Editing a minibinder against thiamine-phosphate synthase

The starting design is a 68-residue, three-helix minibinder that lies against thiamine-phosphate synthase from a Bacteroidales bacterium, mainly through its first two helices. All structures and outcomes here are computed from models of the interface, not measured.

Target sequence: MELKKIQFITHYNSKYNYLESALIALEGGIRFIQLRMKNSKHEEVIKVGKELKEECKKYNAQLIVDDYAYLVNEIGIDGVHLGLKDMPIDIARERLGNEKIIGGTANSFEEVLMQYNLGANYIGVGPFNHTTTKEHLSKILGLKGYDDIIEKCKKKNINVPIYAIGGIRLNDLEALKQTGVYGIAISSLILESSNPLETIKEIKNIWR

Starting design: NEFLRKARETLEELVEYFKESREFLKSLGDKEIVEFLELDFRYKLANFIEMVKNGDPSFVEELGNSRR

A model of the two together, with the target as the first chain:
């Protein structure tokens, strides 16, 4: 399965609800969406998820949900993203089968290796930089952290797609690409932009 | 003390989240979804207990404030 290199993660702010955030990303040309709906009831996650599923079909985009592995088949979407404190990837794989995307989370090479061995289809590795959304154990990787992780992956023939995440700004994109990460996962870079569609265009021009 | 107060609040939120989720998913009539949720909850609870035992306050960010 070939994953798209730019993943958009939904967010809620004063300008956009979760669905609106994803629709802007799709309009701008992003084709890999993670539906992350904090503080939402399961009924609402299913409703938004099903609506977003139909929009993603129109754009031929991949859609996964954060955390809610048990809702993947109910919504009828492509997979799930799991954090380190969520269900282990191999356990979720047993229930979801081999055709669903299961993304993992890592902050170090050791965690990348663990998630790879459990069968992750991709791994979000971060944080790249400081972010206000997660303050606990700020193990900021920076460019050197990604260089080191990618080098270790190459030495062990680990080829799982790695997405850089956490505090990524527009002027970081070229340097991040040079580290050899497969892709990027972003949210606030787009949603806090004064012109989200133009920002997406710039991201796509750099991250081809 | 503040740590333990936050831990108790998080546990209450986790349990209420599970109860509400189970009731809703049961209403959909799919036994497998309910069993999958129950499996998910067992891992969430086990991870919460381990974080409390280790004095790790990250349970608030990982398990608590995203449940409602």
């Amino acid at each position: 399965m070939e994953l798209k290199k730019i993943q958009f993660i939904t967010h809620y702010n004063s300008k956009y609800n979760y669905l609106e955030s994803a629709l802007i990303a799709l309009e701008g040309g992003i084709r890999f969406i993670q539906l992350r709906m904090k503080n939402s009831k399961h009924e609402e996650v299913i409703k938004v998820g099903k609506e977003l599923k139909e929009e993603c079909k129109k754009y031929n985009a991949q859609l996964i949900v954060d955390d809610y592995a048990y809702l993947v088949n109910e919504i009828g979407i492509d997979g799930v993203h799991l954090g380190l404190k969520d269900m282990p990837i191999d356990i979720a794989r047993e229930r979801l089968g081999n055709e669903k995307i299961i993304g993992g989370t890592a902050n170090s090479f050791e965690e990348v290796l663990m998630q790879y061995n459990l069968g992750a289809n991709y791994i979000g590795v971060g944080p790249f930089n400081h972010t206000t959304t997660k303050e606990h154990l700020s193990k900021i990787l920076g460019l050197k952290g990604y260089d080191d992780i990618i080098e270790k992956c190459k030495k062990k023939n680990i080829n799982v797609p790695i997405y850089a995440i956490g505090g990524i700004r527009l002027n970081d994109l070229e340097a991040l690409k040079q580290t050899g990460v497969y892709g990027i996962a972003i949210s606030s870079l787009i949603l806090e932009s004064s012109n989200p569609l133009e920002t997406i265009k710039e991201i796509k021009n750099i991250w081809r | 003390n503040e740590f333990l107060r936050k831990a108790r609040e998080t546990l209450e939120e986790l349990v209420e989240y599970f109860k509400e989720s189970r009731e809703f998913l049961k209403s959909l009539g799919d036994k497998e979804i309910v069993e999958f949720l129950e499996l998910d909850f067992r891992y969430k609870l086990a991870n919460f207990i381990e974080m409390v035992k280790n004095g790790d306050p990250s349970f608030v960010e990982e398990l608590g404030n995203s449940r409602r």

On binder helix 1, Y17, S21 and F24 gather around target H42. Helix 2 sets F36, L39 and Y43 on a largely nonpolar target patch that includes Y70, M87, P88 and I91, while binder D40 and K44 lie near target D67. Helix 3 and the tail add further contacts. Each step edits the running best, initially this design, and is compared with it.

What do S21->E in helix 1 and A46->K in helix 2 do together?

Prediction: The pair is computed to be favorable and becomes the running best. Binder E21 keeps the serine's packing and hydrogen bond with target H42, and its longer, acidic side chain adds a hydrogen bond to that residue's backbone and a salt bridge to target K41. Binder E20 also pairs with K41. Position 46 has no steady target contact before or after, so E21 is the more visible explanation, but the edits are not separated.

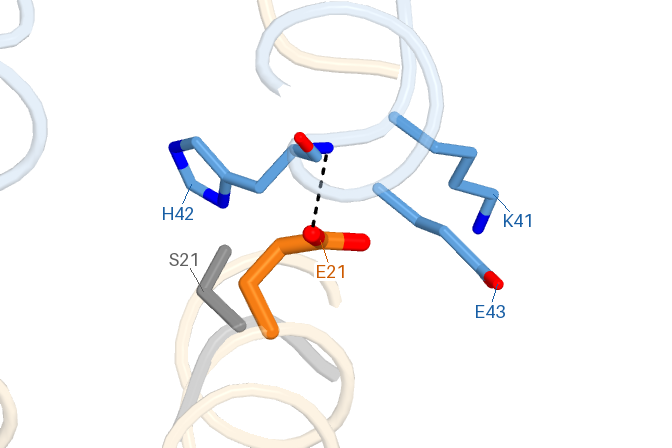
S21->E beside target K41, H42 and E43, with the old side chain gray, the new one orange and target residues blue. Dashes in these pictures mark polar contacts in a single prediction; some don't hold up in repeat predictions, and the text doesn't count them.

How does the design fare with E32->P and D40->E, both in helix 2?

Prediction: It is far inferior by the score. Position 32 only grazes target R95 either way, and E40, like the aspartate, packs against target Y70 and M87 with its charge near target D67. Binder Y17, L28 and K44 lose packing contacts. Proline may disturb the helix, or the longer acid may fit poorly.

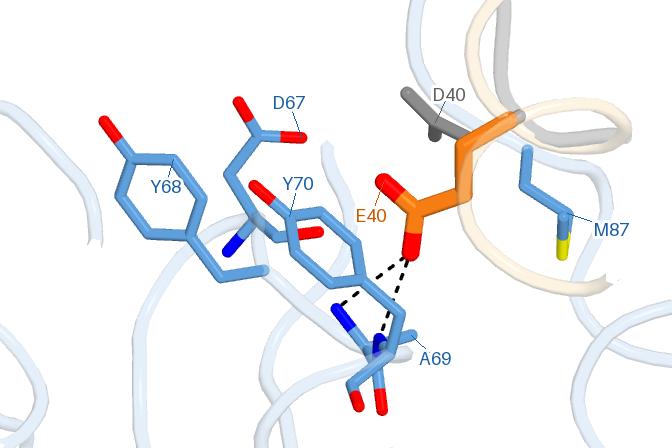
D40->E among target D67, Y70 and M87.

What follows from L37->F in helix 2 with S66->G in the tail?

Prediction: Predicted binding is essentially unchanged, and neither edit is kept. The phenylalanine retains leucine's contact with target Y70 and also reaches target H42, while position 66 has no lasting contact in either form. Binder E32 gains a salt bridge to target R95, but binder K44 and E62 lose packing, so gains and losses may cancel.

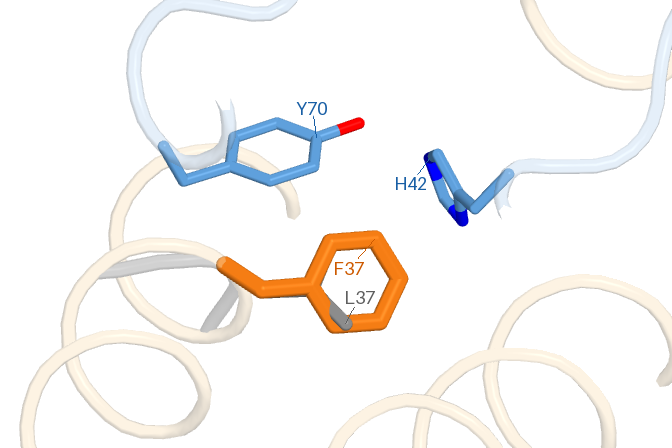
L37->F beside target H42 and Y70.

What is the effect of I33->R and F36->W in helix 2?

Prediction: The predicted effect is strongly negative. R33 keeps isoleucine's contacts with target Y70 and E74, adding a hydrogen bond to the former's backbone and a salt bridge to the latter. W36 touches the same target residues as the phenylalanine. However, binder L39 and Y43 both lose target I91, and binder L28 loses E74. The bulkier pair may hold its neighbors off the surface.

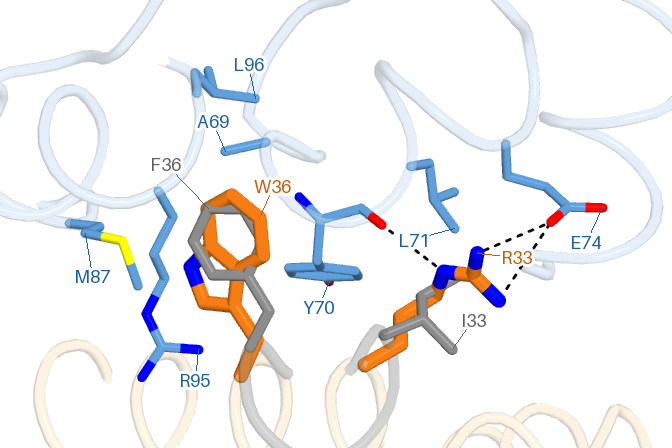
F36->W and I33->R with target Y70, E74, M87, R95 and L96.

Suppose helix 2 takes L37->M and D40->E. What happens?

Prediction: The calculation disfavors the pair. Methionine rests on target Y70 as leucine does. E40 keeps the aspartate's packing, but its charge now lies near target D86 as well as D67. Added repulsion is a plausible cause, although the methionine may contribute.

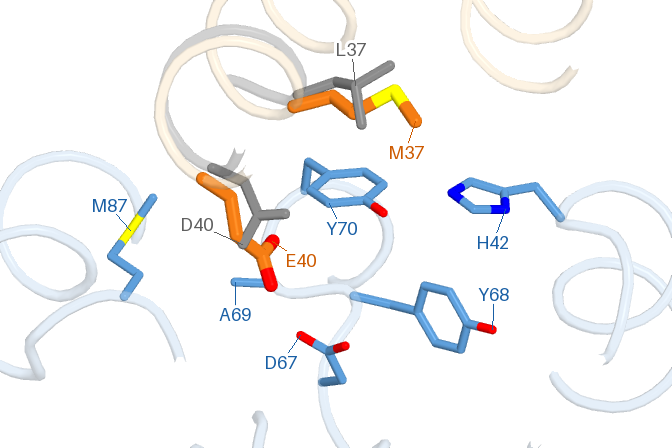
D40->E and L37->M near target H42, D67, Y70 and M87.

How does E21->S in helix 1 combine with L37->F in helix 2?

Prediction: The result is about level by the score, and the running best stands. Serine keeps a hydrogen bond to target H42 but gives up glutamate's other contacts, including the salt bridge to target K41. F37 lies on target Y70 as leucine does. Either the phenylalanine and new contacts elsewhere compensate, or E21 matters less than its contacts suggest.

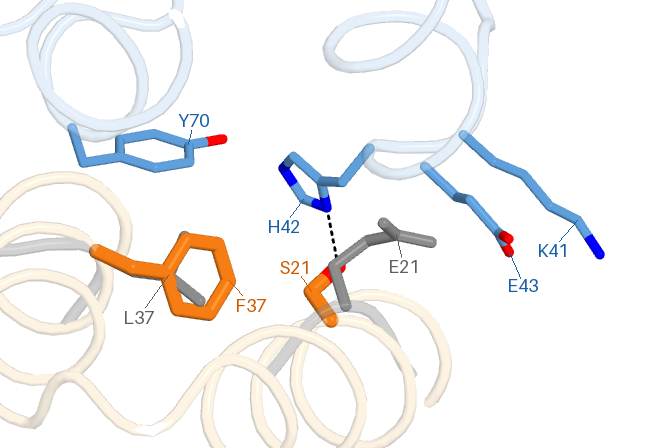
E21->S and L37->F with target K41, H42 and Y70.

What comes of D40->G in helix 2 and R68->T at the end of the tail?

Prediction: Predicted binding is reduced. Glycine removes the charge near target D67, but also the packing on target Y70 and nearly all contact with M87. T68 loses arginine's faint touch on target N39. Lost packing or a more flexible helix may outweigh any relief from repulsion, though the tail edit could share the cost.

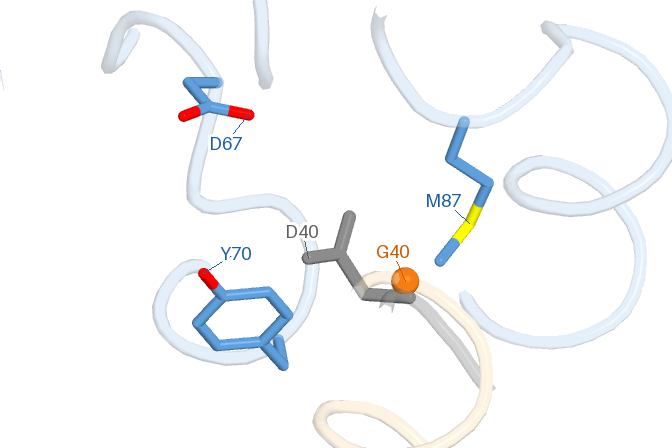
D40->G beside target D67, Y70 and M87.

Where do I33->K in helix 2 and R68->H in the tail leave the design?

Prediction: The edits are computed to be highly unfavorable. K33 forms a salt bridge with target E74 and touches N73, but leaves target Y70, as does binder L25. Position 68 merely brushes target N39 before and after. One reading is that an exposed charge pair is a poor substitute for nonpolar packing around the tyrosine ring.

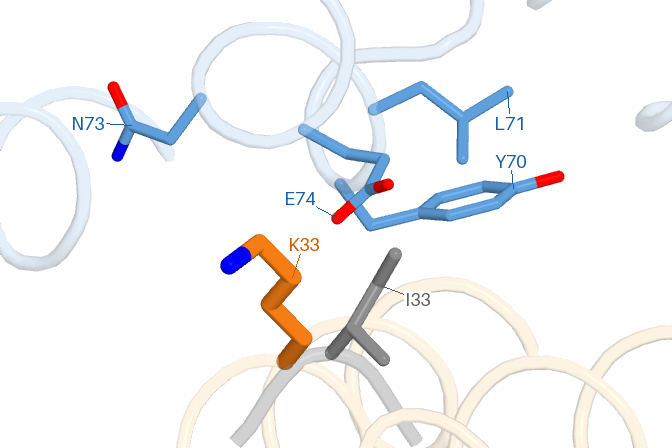
I33->K with target Y70, N73 and E74.

What does E62->S in helix 3 do alone?

Prediction: The predicted effect is neutral, and the edit is not carried forward. Glutamate lies against target K85, whereas the shorter serine has no steady partner. That contact appears to contribute little.

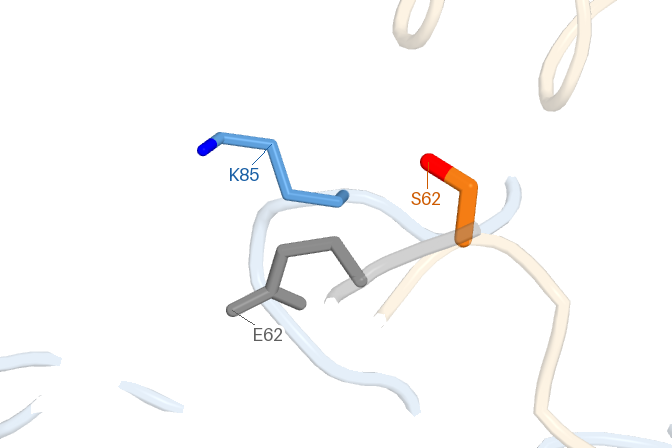
E62->S beside target K85.

How do I33->V and F36->Y in helix 2 compare with the running best?

Prediction: They are strongly disfavored by the calculation. The smaller valine loses target E74 and scarcely reaches Y70. Y36 retains most of phenylalanine's contacts but loses target L96, and binder L39 slips off target I91. A hydroxyl may be unwelcome in this mostly nonpolar pocket, and valine may be too short, but their shares are unknown.

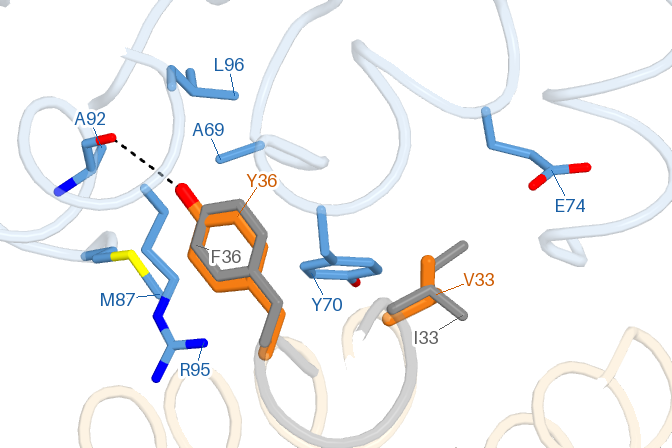
F36->Y and I33->V among target Y70, E74, M87, R95 and L96.

What if helix 2 carries I33->M and Y43->F?

Prediction: Predicted binding stays about the same, so the running best is retained. M33 holds target E74 but not Y70. F43 preserves tyrosine's packing on target P88 and I91 and adds M87. This suggests that the hydroxyl at 43 is dispensable, and that position 33 can give up Y70 if it remains long and nonpolar.

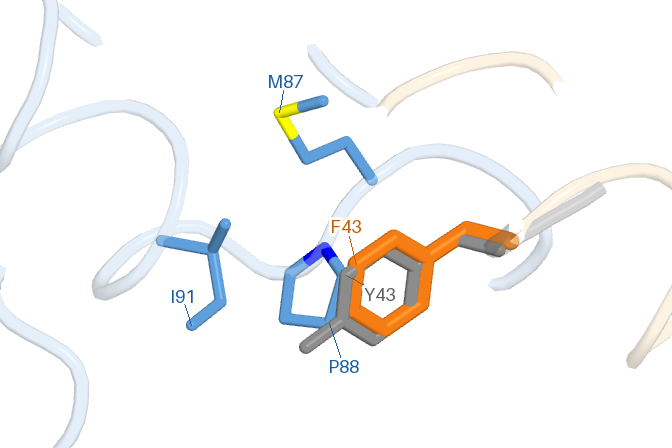
Y43->F with target M87, P88 and I91.

What is the result of Y17->W in helix 1?

Prediction: Predicted binding is improved, and W17 joins E21 and K46 in the running best. Tyrosine packs against target H42, while the larger indole spans both H42 and Y70. This broader aromatic contact probably explains the gain, which comes even though binder E21 loses a hydrogen bond to H42.

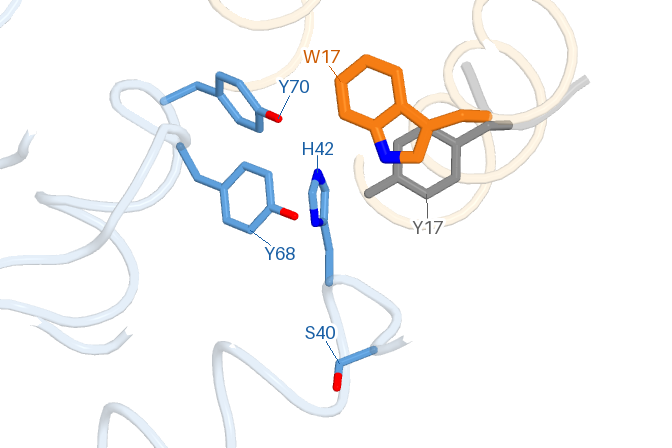
Y17->W beside target H42, Y68 and Y70.

How does the design respond to L39->I in helix 2 and E61->N in helix 3?

Prediction: It is inferior by the score. Leucine touches target M87 and I91, but isoleucine, which branches closer to the backbone, reaches only M87. Position 61 just skims target K134 in both forms. The lost I91 contact is the likelier cause, and new salt bridges elsewhere do not appear to make up for it.

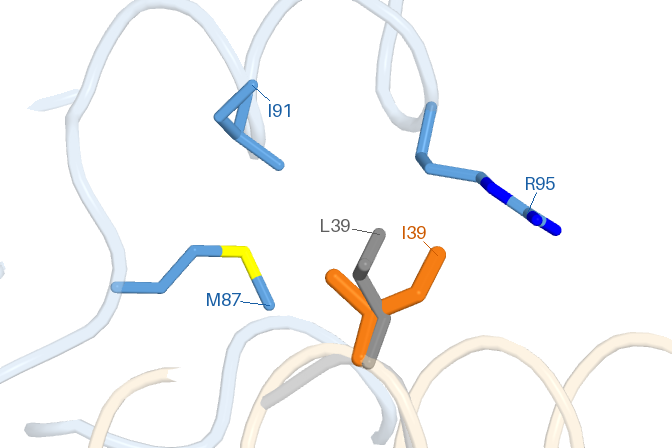
L39->I near target M87, I91 and R95.

What happens with D40->F alone in helix 2?

Prediction: Predicted binding is greatly reduced. The ring removes the like-charge pairing and packs against target D67, Y68 and Y70, but loses aspartate's contact with target M87. The binder shifts on the target, and helix 1 loses contacts with target K41 and H42. The original arrangement seems to lack room for so large a side chain.

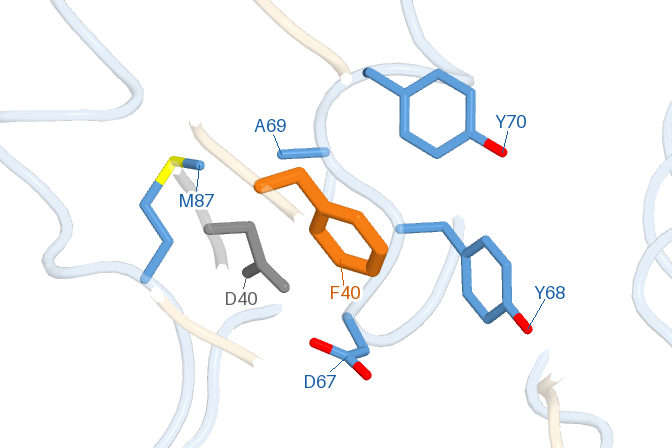
D40->F among target D67, Y68, Y70 and M87.

What do L39->N and K44->A in helix 2 bring?

Prediction: Their predicted effect is large and negative. The polar asparagine keeps target M87 but loses I91, and alanine removes lysine's salt bridge to target D67. Binder D40 is thus left facing an acidic patch without the positive charge one turn away. Either loss could matter.

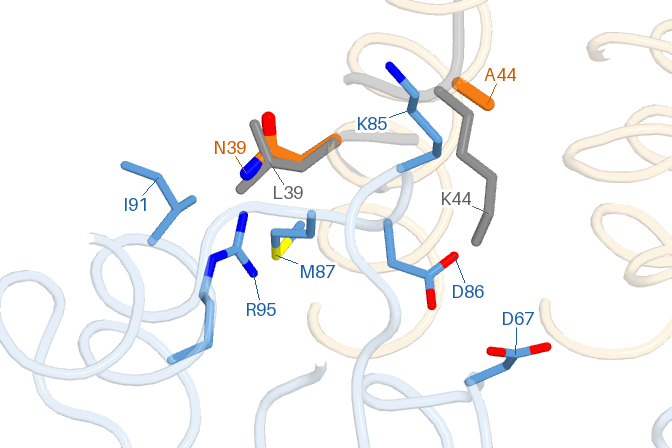
L39->N and K44->A with target D67, D86, M87 and I91.

How does Y43->D in helix 2 fare?

Prediction: The edit is computed to be very unfavorable. Aspartate still touches target P88 but loses tyrosine's contact with I91, and binder L39 comes away from target M87 and I91. Since phenylalanine is tolerated at 43, the likely problem is replacing a broad ring with a small charged group on a nonpolar surface.

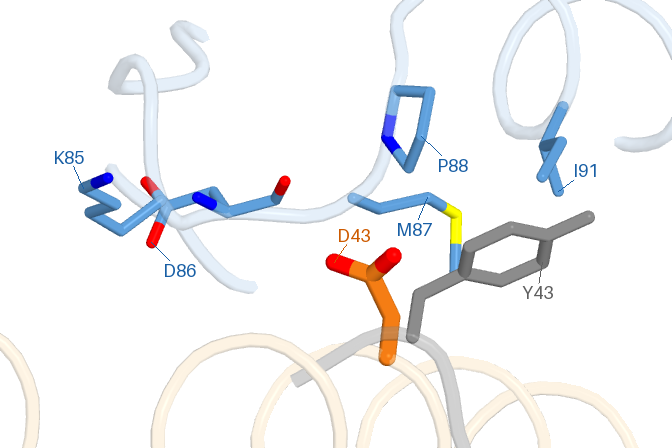
Y43->D beside target D86, M87, P88 and I91.

The overall best design carries S21->E, A46->K and Y17->W. It is far superior to the start by the score, and its interface is predicted with confidence.

Final design: NEFLRKARETLEELVEWFKEEREFLKSLGDKEIVEFLELDFRYKLKNFIEMVKNGDPSFVEELGNSRR

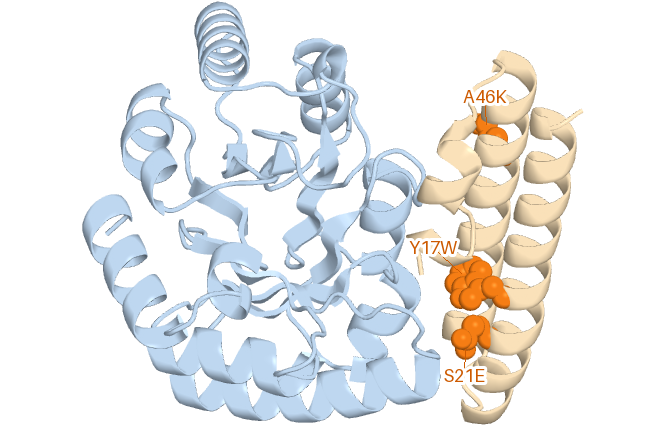
The final complex, with the target pale blue, the binder pale orange and the side chains that differ from the start as orange spheres.

Against this target, the predictions favor a nonpolar face on helix 2. Binder F36 sits among target A69, Y70, M87, R95 and L96, L39 spans target M87 and I91, and an aromatic ring at 43 covers target P88 and I91. Isoleucine or methionine suits position 33, and leucine or phenylalanine suits 37. Near target D67, they favor keeping binder K44 and D40, the latter faring better than glycine, glutamate or phenylalanine despite its charge. On helix 1, tryptophan at 17, across target H42 and Y70, is the clearest gain. Glutamate at 21 near target K41 is less certain, as it arrives with K46, and binder positions 62 and 66 appear tolerant.

The predictions disfavor a bulky ring at 40 and a small acid at 43. Paired edits also argue, less directly, against charged or smaller residues at 33, larger or more polar rings at 36, and proline at 32. Every variant that loses packing on target I91 is disfavored, even when it gains a salt bridge, so the predictions favor preserving that nonpolar fit over adding charge pairs.